User: A tryptophan sits on one loop of my target, a DUF6894 domain-containing protein from Microvirga, and the binder is a nanobody.

Target: MRRFFHLVNGQETILDDTGVEVADLETAKAQARKAIAELRQDDQDALEDWSGWRLDIVCPEGSLLHSLDLVTTLH

Starting nanobody: QVQLVESGGGLVQAGGSLRLSCAASRRIHILYAIAWFRQAPGKEREFVAKIKWSGGSTTYGDSVKGRFTISRDNAEYLVYLQMDSLKPEDTAVYYCAAGNFLTESLSPEAFAYWGQGTQVTVSS

The two are predicted to dock like this:
């Protein structure tokens, strides 16, 4: 099933226009958490501007399926 | 929404080296993968190399493995392609592309954002 991963804060959205095929929503959530955790391990400068940002997992019709807060997830 | 700008292309003799740079108009580094593709006249776009911002994992096309190195500069939000041991067959327009951090596909269709390309010409 195709899922889209948008980066969102109170003022702007960075859209994922292509999405990716995933087996299910739990797989999408796990892969997103892994990617965020790897950023935490790589470089503190890469993370300093992400306060207030979320990663929204969205279906092809635009419905929000899950939202990960980047600061909370990156602990 | 996202613009990518390649630089560093040019003319170089076979056996030489060149470094390409890719800059994004926005700070998109957290959850994106950046890839280089190339297209020679009359050919389809060919995958060259990919790097994920998260974890920095890299993937290379078979024709460039061992000669090209993709890297990132997190502080400057830049991606580099170091091209060593260049051959005339490496002559092409090189494109920087950005796509979803989860993509395992190496096809151009997996990448939503593209630069305008930079010409690399390797003379014998």
């Amino acid at each position: 099933m195709r899922r889209f991963f948008h980066l969102v804060n109170g003022q702007e959205t960075i859209l994922d226009d292509t999405g990716v095929e995933v087996a299910d929503l739990e797989t999408a959530k796990a892969q997103a958490r892994k990617a965020i955790a790897e950023l935490r391990q790589d470089d503190q400068d890469a993370l300093e501007d992400w306060s207030g940002w979320r990663l929204d997992i969205v279906c092809p019709e635009g419905s929000l399926l899950h939202s990960l807060d980047l600061v909370t997830t990156l602990h | 929404q996202v613009q990518l700008v390649e630089s560093g292309g040019g003319l170089v003799q076979a056996g030489g080296s060149l470094r390409l740079s890719c800059a994004a108009s926005r700070r998109i580094h957290i959850l994106y993968a950046i890839a280089w593709f190339r297209q020679a006249p009359g050919k389809e776009r060919e995958f060259v190399a990919k790097i994920k911002w998260s974890g920095g994992s890299t993937t290379y096309g078979d024709s460039v493995k061992g000669r090209f190195t993709i890297s990132r500069d997190n502080a400057e939000y830049l991606v580099y392609l170091q091209m060593d041991s260049l051959k005339p067959e490496d002559t092409a327009v090189y494109y920087c592309a950005a796509g979803n951090f989860l993509t395992e596909s190496l096809s151009p269709e997996a990448f939503a954002y593209w630069g305008q390309g930079t010409q690399v010409t390797v003379s014998s």

Model: That is the target's W50, numbering each chain sequentially rather than by an antibody scheme. All structures and binding effects here are model predictions, not experimental findings.

User: The binder's G56, in CDR2, has no steady target contact. G56→A: good idea or bad idea for binding?

Model: Neither, really. Predicted binding holds about steady, and the starting design remains the running best. Alanine finds no partner either, though some CDR1 contacts shift.

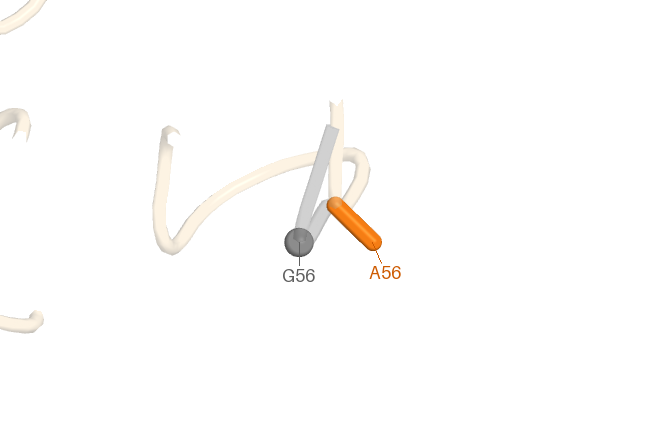
G56→A, with no target residue close enough to draw; close-ups show old side chains in gray, new ones in orange and target residues in blue. Dashes in these pictures mark polar contacts in a single prediction; the description keeps to bonds found in a majority of the models.

User: Next door, the binder's G55 grazes the target's E38 and D42. Determine whether binding rises after G55→Y.

Model: No, it is predicted to fall, so glycine stays. The mutant has no reliable pose; a large ring may crowd the target's helix.

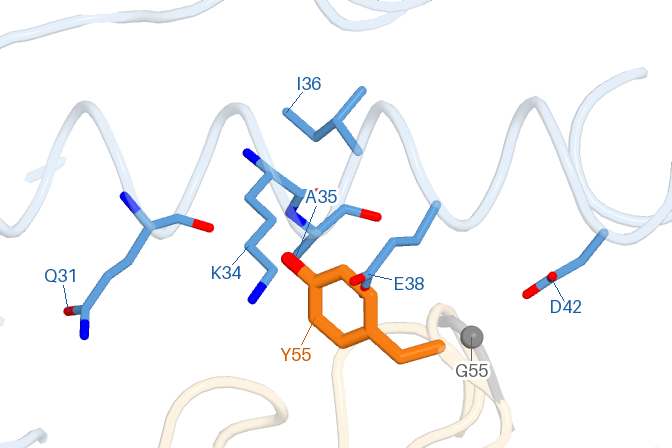
G55→Y overlaid on the earlier pose, near target A35, E38 and D42.

User: The binder's L31, in CDR1, rests against the target's L7 and L55. True or false: L31→Q would favor binding.

Model: True, as modelled, and this becomes the running best. Glutamine keeps the L7 contact and hydrogen-bonds to the target's backbone at F5 and I14, while the binder's I30 leaves W50. The amide probably satisfies backbone groups that leucine cannot.

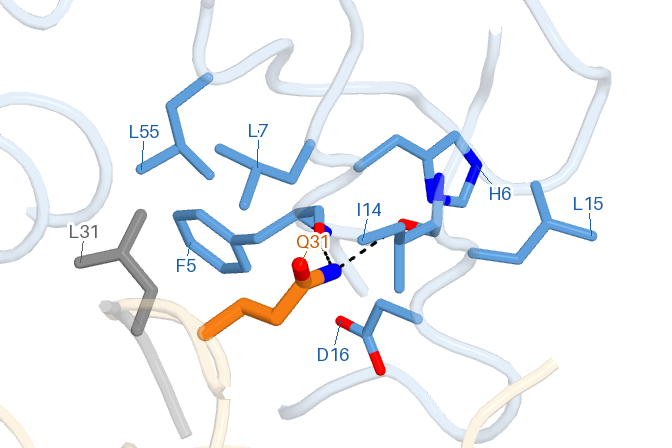
L31→Q among target F5, L7, I14 and L55.

User: In this running best, the binder's G55 makes a backbone hydrogen bond to the target's D42. Does the G55→S mutant lose affinity?

Model: No, it gains predicted affinity, and serine is carried forward. It lies against the target's E38 in place of the D42 bond. A small polar group seems to fit this acidic stretch where tyrosine does not.

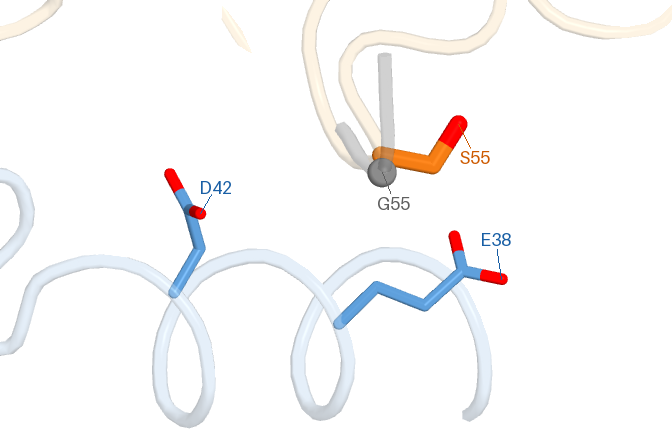
G55→S beside target E38 and D42.

User: In CDR1, R27 salt-bridges to the target's D49 and touches W50, while H29 touches the target's L39 and hydrogen-bonds to W50. Would R27→K with H29→F hurt the binder's grip?

Model: No, the pair is predicted to improve it, and both join the running best. Lysine keeps arginine's partners, and phenylalanine nestles among the target's L7, L39, L47, W50 and L70. Filling that hydrophobic pocket is a plausible reason, but neither replacement is tested alone.

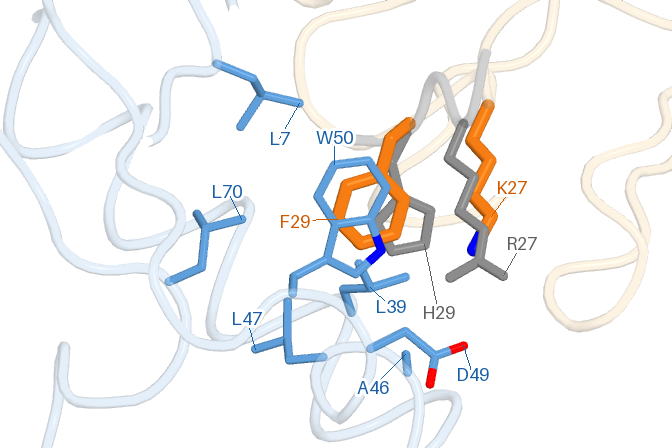
R27→K and H29→F with target L7, L39, L47, D49, W50 and L70.

User: In CDR3, L102 packs against the target's F5, V20 and Q31, and A112 brushes its D17 and T18. L102→A with A112→H: good idea or bad?

Model: Bad idea; predicted binding drops sharply, and the pair is rejected. With no dependable pose, this mutant alone cannot show which replacement is responsible.

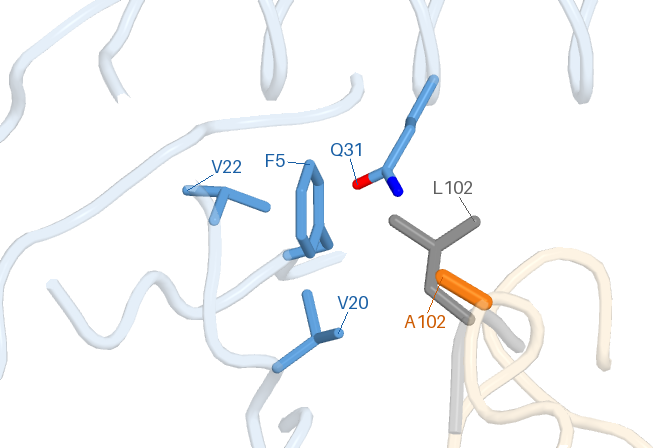
L102→A near target F5, V20, V22 and Q31.

User: The binder's F29 fills the pocket by the target's W50, and L102 covers the target's F5, V20 and Q31. Determine whether binding rises after F29→I with L102→I.

Model: No, it falls steeply in the prediction, which yields no trustworthy pose. Neither is kept. Both sites stay hydrophobic, so shape may matter, though the two effects cannot be separated.

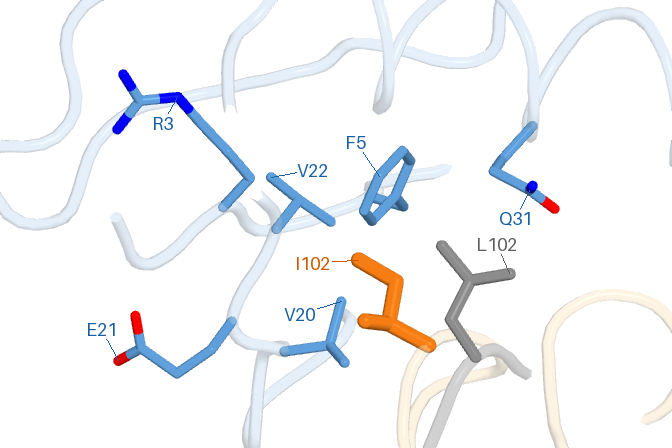
L102→I overlaid on the earlier pose, near target F5, V20 and Q31.

User: Take the binder's A112 alone, just skimming the target's D17 and T18. True or false: relative to the running best, A112→H would favor binding.

Model: False; it is predicted to disfavor binding strongly, so alanine stays. Histidine hydrogen-bonds to D17, but the binder's Y113 stops packing there and its F101 leaves the target's Q31. The bulkier side chain may unsettle CDR3 at a cost the new bond cannot repay.

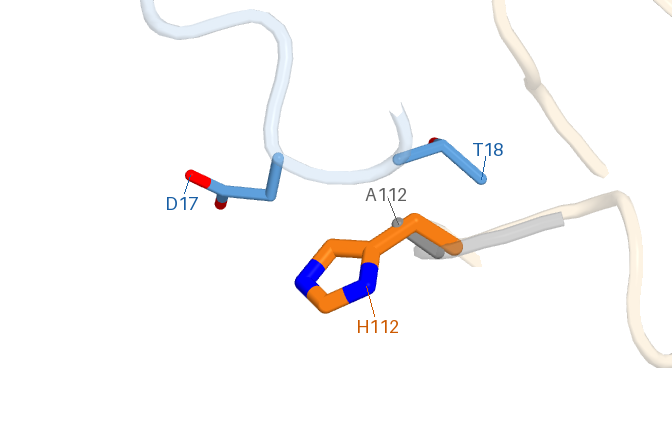
A112→H beside target D17 and T18.

User: And the binder's L102 alone, against the target's F5, V20 and Q31: does the L102→A mutant lose affinity?

Model: Yes, much predicted affinity is lost, and leucine stays. Alanine reaches only V20, and the binder's F29 also slips from the target's L7 and L47. Leucine's reach probably helps seat the wider interface. Either half of the earlier pairing with A112→H is therefore costly alone.

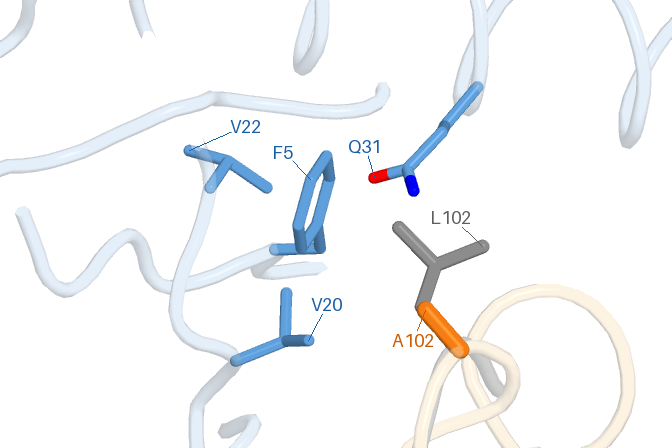
L102→A alone, facing target F5, V20, V22 and Q31.

User: The binder's F101 lies against the target's F5, Q31 and A35. Would F101→Y hurt the grip?

Model: Yes, it is expected to weaken binding greatly, so it is dropped. No convincing pose emerges. The added hydroxyl may lack room or a partner in this largely nonpolar spot.

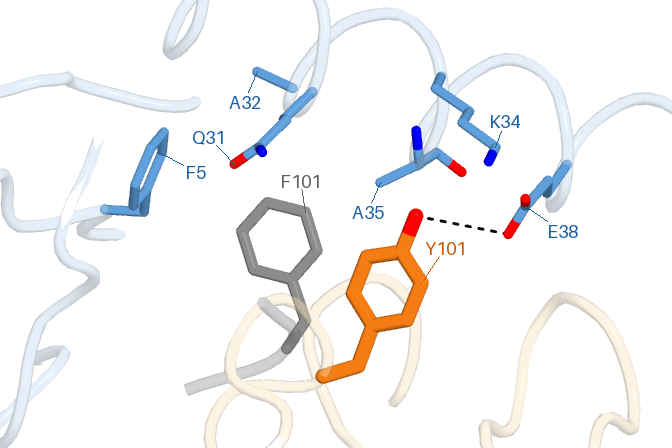
F101→Y near target F5, Q31, A32 and A35.

User: The binder's S54 touches the target's A35, hydrogen-bonds to E38 and pairs backbone to backbone with L39. The binder's A110 only grazes the target's T18. S54→R with A110→E: good idea or bad?

Model: Bad idea; computed binding plunges, with no settled pose, and both are discarded. Arginine could be too large against the helix, or glutamate could be repelled by the target's D16 and D17. Neither explanation is isolated.

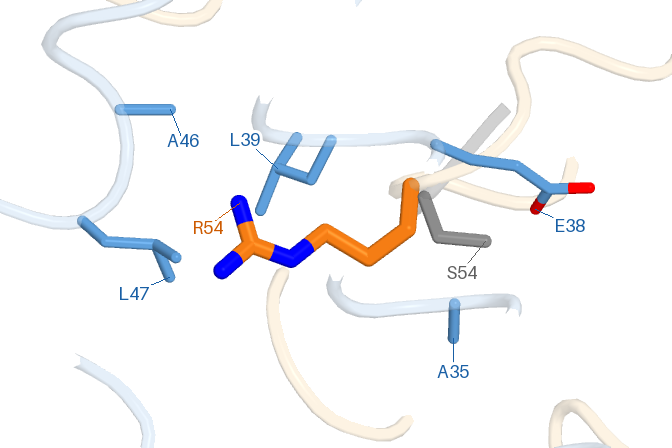
S54→R overlaid on the earlier pose, near target A35, E38 and L39.

User: The binder's N100 hydrogen-bonds to the target's D16, makes a backbone hydrogen bond with T18, and touches G19 and V20. Determine whether binding rises after N100→F.

Model: No, it is predicted to fall a long way, so asparagine stays. The mutant cannot be placed with confidence. Phenylalanine has no side-chain donor for D16 and is probably too bulky for this loop.

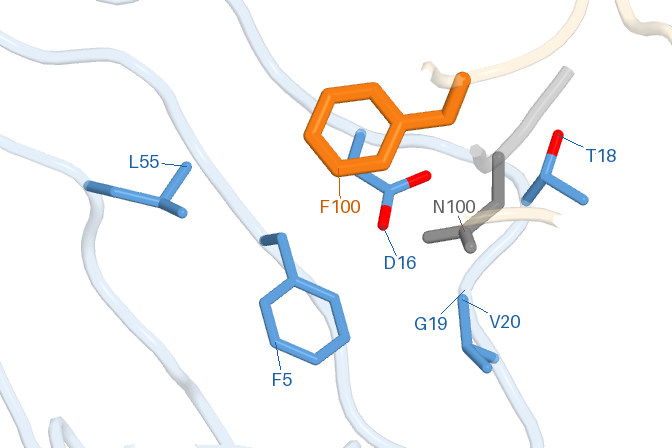
N100→F near target D16, T18, G19 and V20.

User: The binder's G99 is in slight contact with the target's T18. True or false: G99→T would favor binding.

Model: False; predicted binding is about the same, and the running best stands. Threonine also merely brushes T18. Elsewhere, the binder's N74 trades the target's D42 for D43, and its Q1 lets go of T13 and L15, apparently at little net cost.

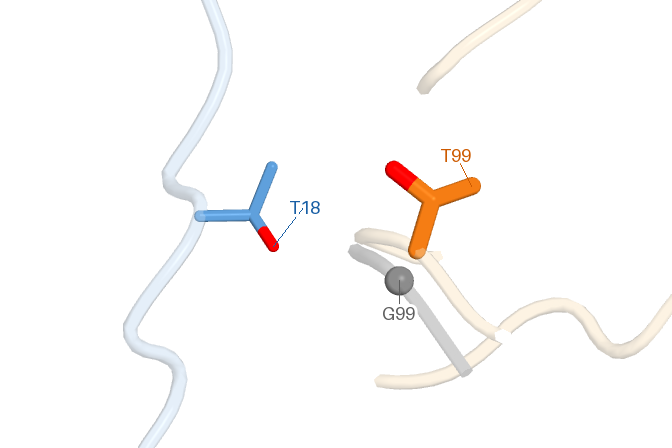
G99→T beside target T18.

User: Back to the binder's F29, enclosed by the target's L7, L39, L47, W50 and L70. Does the F29→W mutant lose affinity?

Model: Yes, the modelled loss is large, and phenylalanine stays. Tryptophan hardly reaches W50 and leaves the other pocket residues, while the binder's K27 also loses its W50 contact. The double ring seems too big to enter.

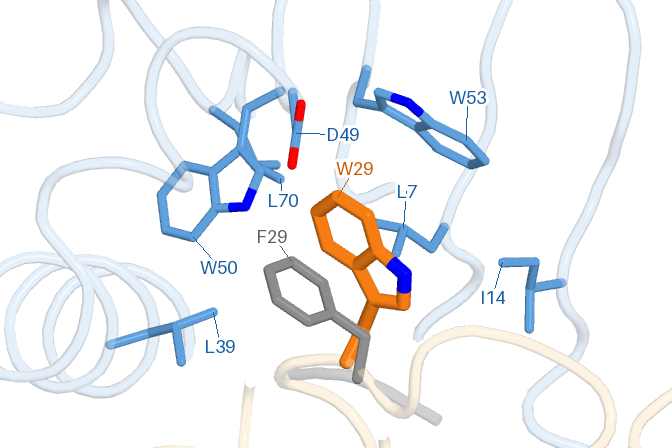
F29→W near target L7, L39, W50 and L70.

User: The binder's S55 leans on the target's E38, and L102 on the target's F5, V20 and Q31. Would S55→H with L102→Q hurt the grip?

Model: Yes, predicted binding weakens severely, no firm pose is found, and neither is kept. A ring at 55 recalls the tyrosine mutant, and glutamine puts a polar group on a hydrophobic patch. Either or both could be responsible.

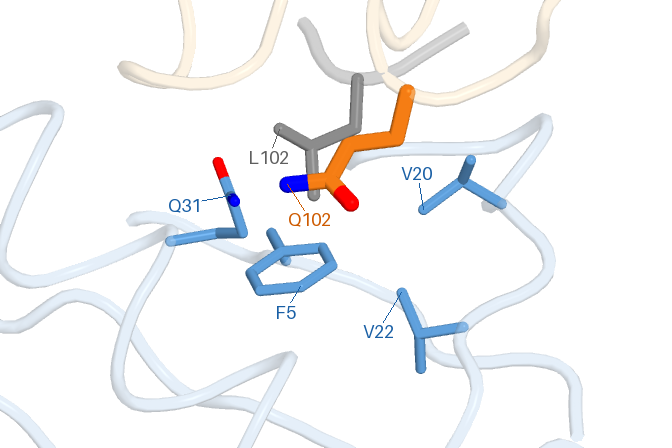
L102→Q overlaid on the earlier pose, near target F5, V20 and Q31.

User: The binder's Y32 sits against the target's I14 and hydrogen-bonds to the backbone of L15. Y32→K: good idea or bad?

Model: Bad idea; expected binding drops heavily, so tyrosine stays. There is no reliable pose to inspect, but a flexible, charged chain probably cannot reproduce the ring's packing and well-placed hydroxyl.

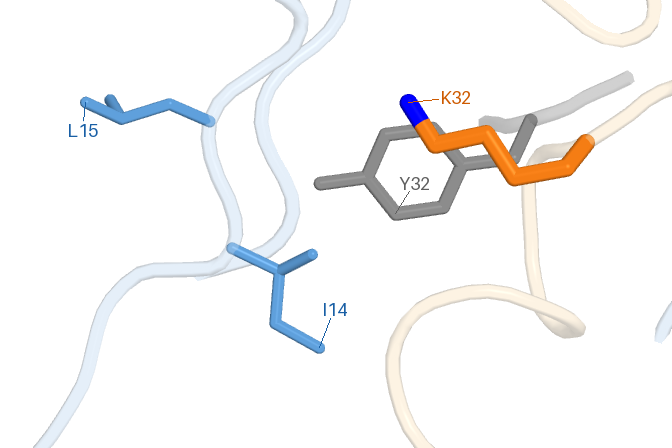
Y32→K near target I14 and L15.

User: With the same Y32 holding the target's I14 and L15, determine whether binding rises after Y32→I.

Model: No, the prediction again falls sharply, and isoleucine is rejected. It makes no lasting contact, and the binder's R26 loses its salt bridge to the target's E12. Extra packing by the binder's I30 does not compensate. Hydrophobicity alone seems insufficient without tyrosine's reach and hydroxyl.

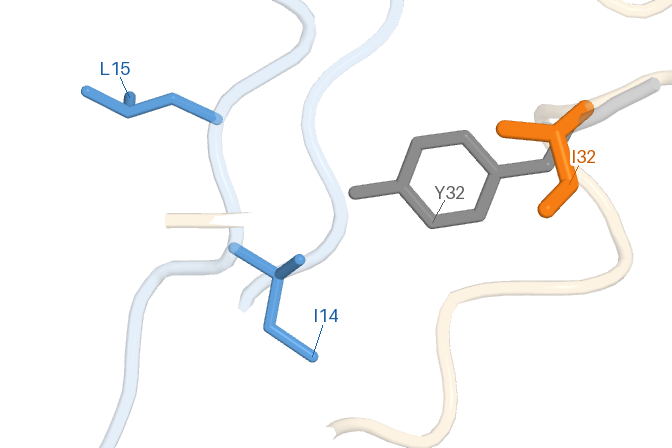
Y32→I near target I14 and L15.

User: The binder's Y113 both packs against and hydrogen-bonds to the target's D17. True or false: Y113→Q would favor binding.

Model: False; predicted binding is essentially unaffected, so the running best keeps tyrosine. Glutamine retains the hydrogen bond without the packing, and some contacts elsewhere lapse. The ring appears dispensable here.

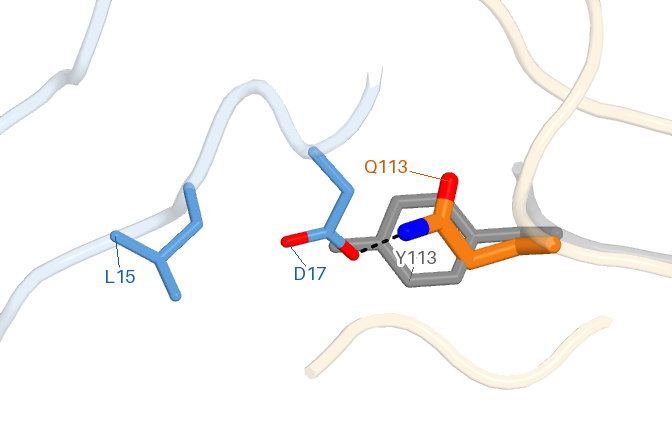
Y113→Q beside target L15 and D17.

User: Which design comes out best overall?

Model: The one carrying R27→K, H29→F, L31→Q and G55→S. Its predicted binding is far better than the starting design's, with moderate confidence in the modelled interface.

Final nanobody: QVQLVESGGGLVQAGGSLRLSCAASRKIFIQYAIAWFRQAPGKEREFVAKIKWSSGSTTYGDSVKGRFTISRDNAEYLVYLQMDSLKPEDTAVYYCAAGNFLTESLSPEAFAYWGQGTQVTVSS

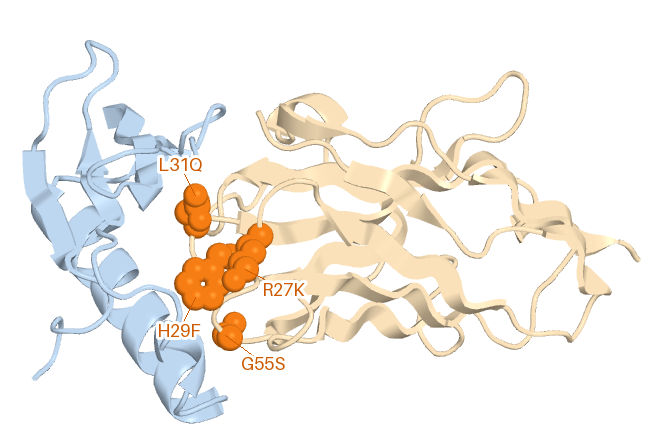
The final complex, with the target pale blue, the binder pale orange and side chains that differ from the start as orange spheres.

User: So what does this target want from a binder?

Model: The predictions favor closely fitted hydrophobic side chains at two patches. The binder's F29 fills the pocket around the target's L39 and W50, while its F101 and L102 cover the surface around the target's F5.

They also favor well-placed hydrogen bonds: the binder's Q31 and Y32 to the target's backbone at I14 and L15, and its N100 to D16. Small polar residues at binder positions 54 and 55 suit the helix by the target's E38, and positive charges at 26, 27 and 72 meet the target's E12, D49 and D42, though their individual worth is untested. Binder positions 56, 99 and 113 tolerate the replacements tried.

The models argue against enlarging F29 or F101, shortening L102, swapping Y32 for lysine or isoleucine, and putting rings at 55, 100 or 112.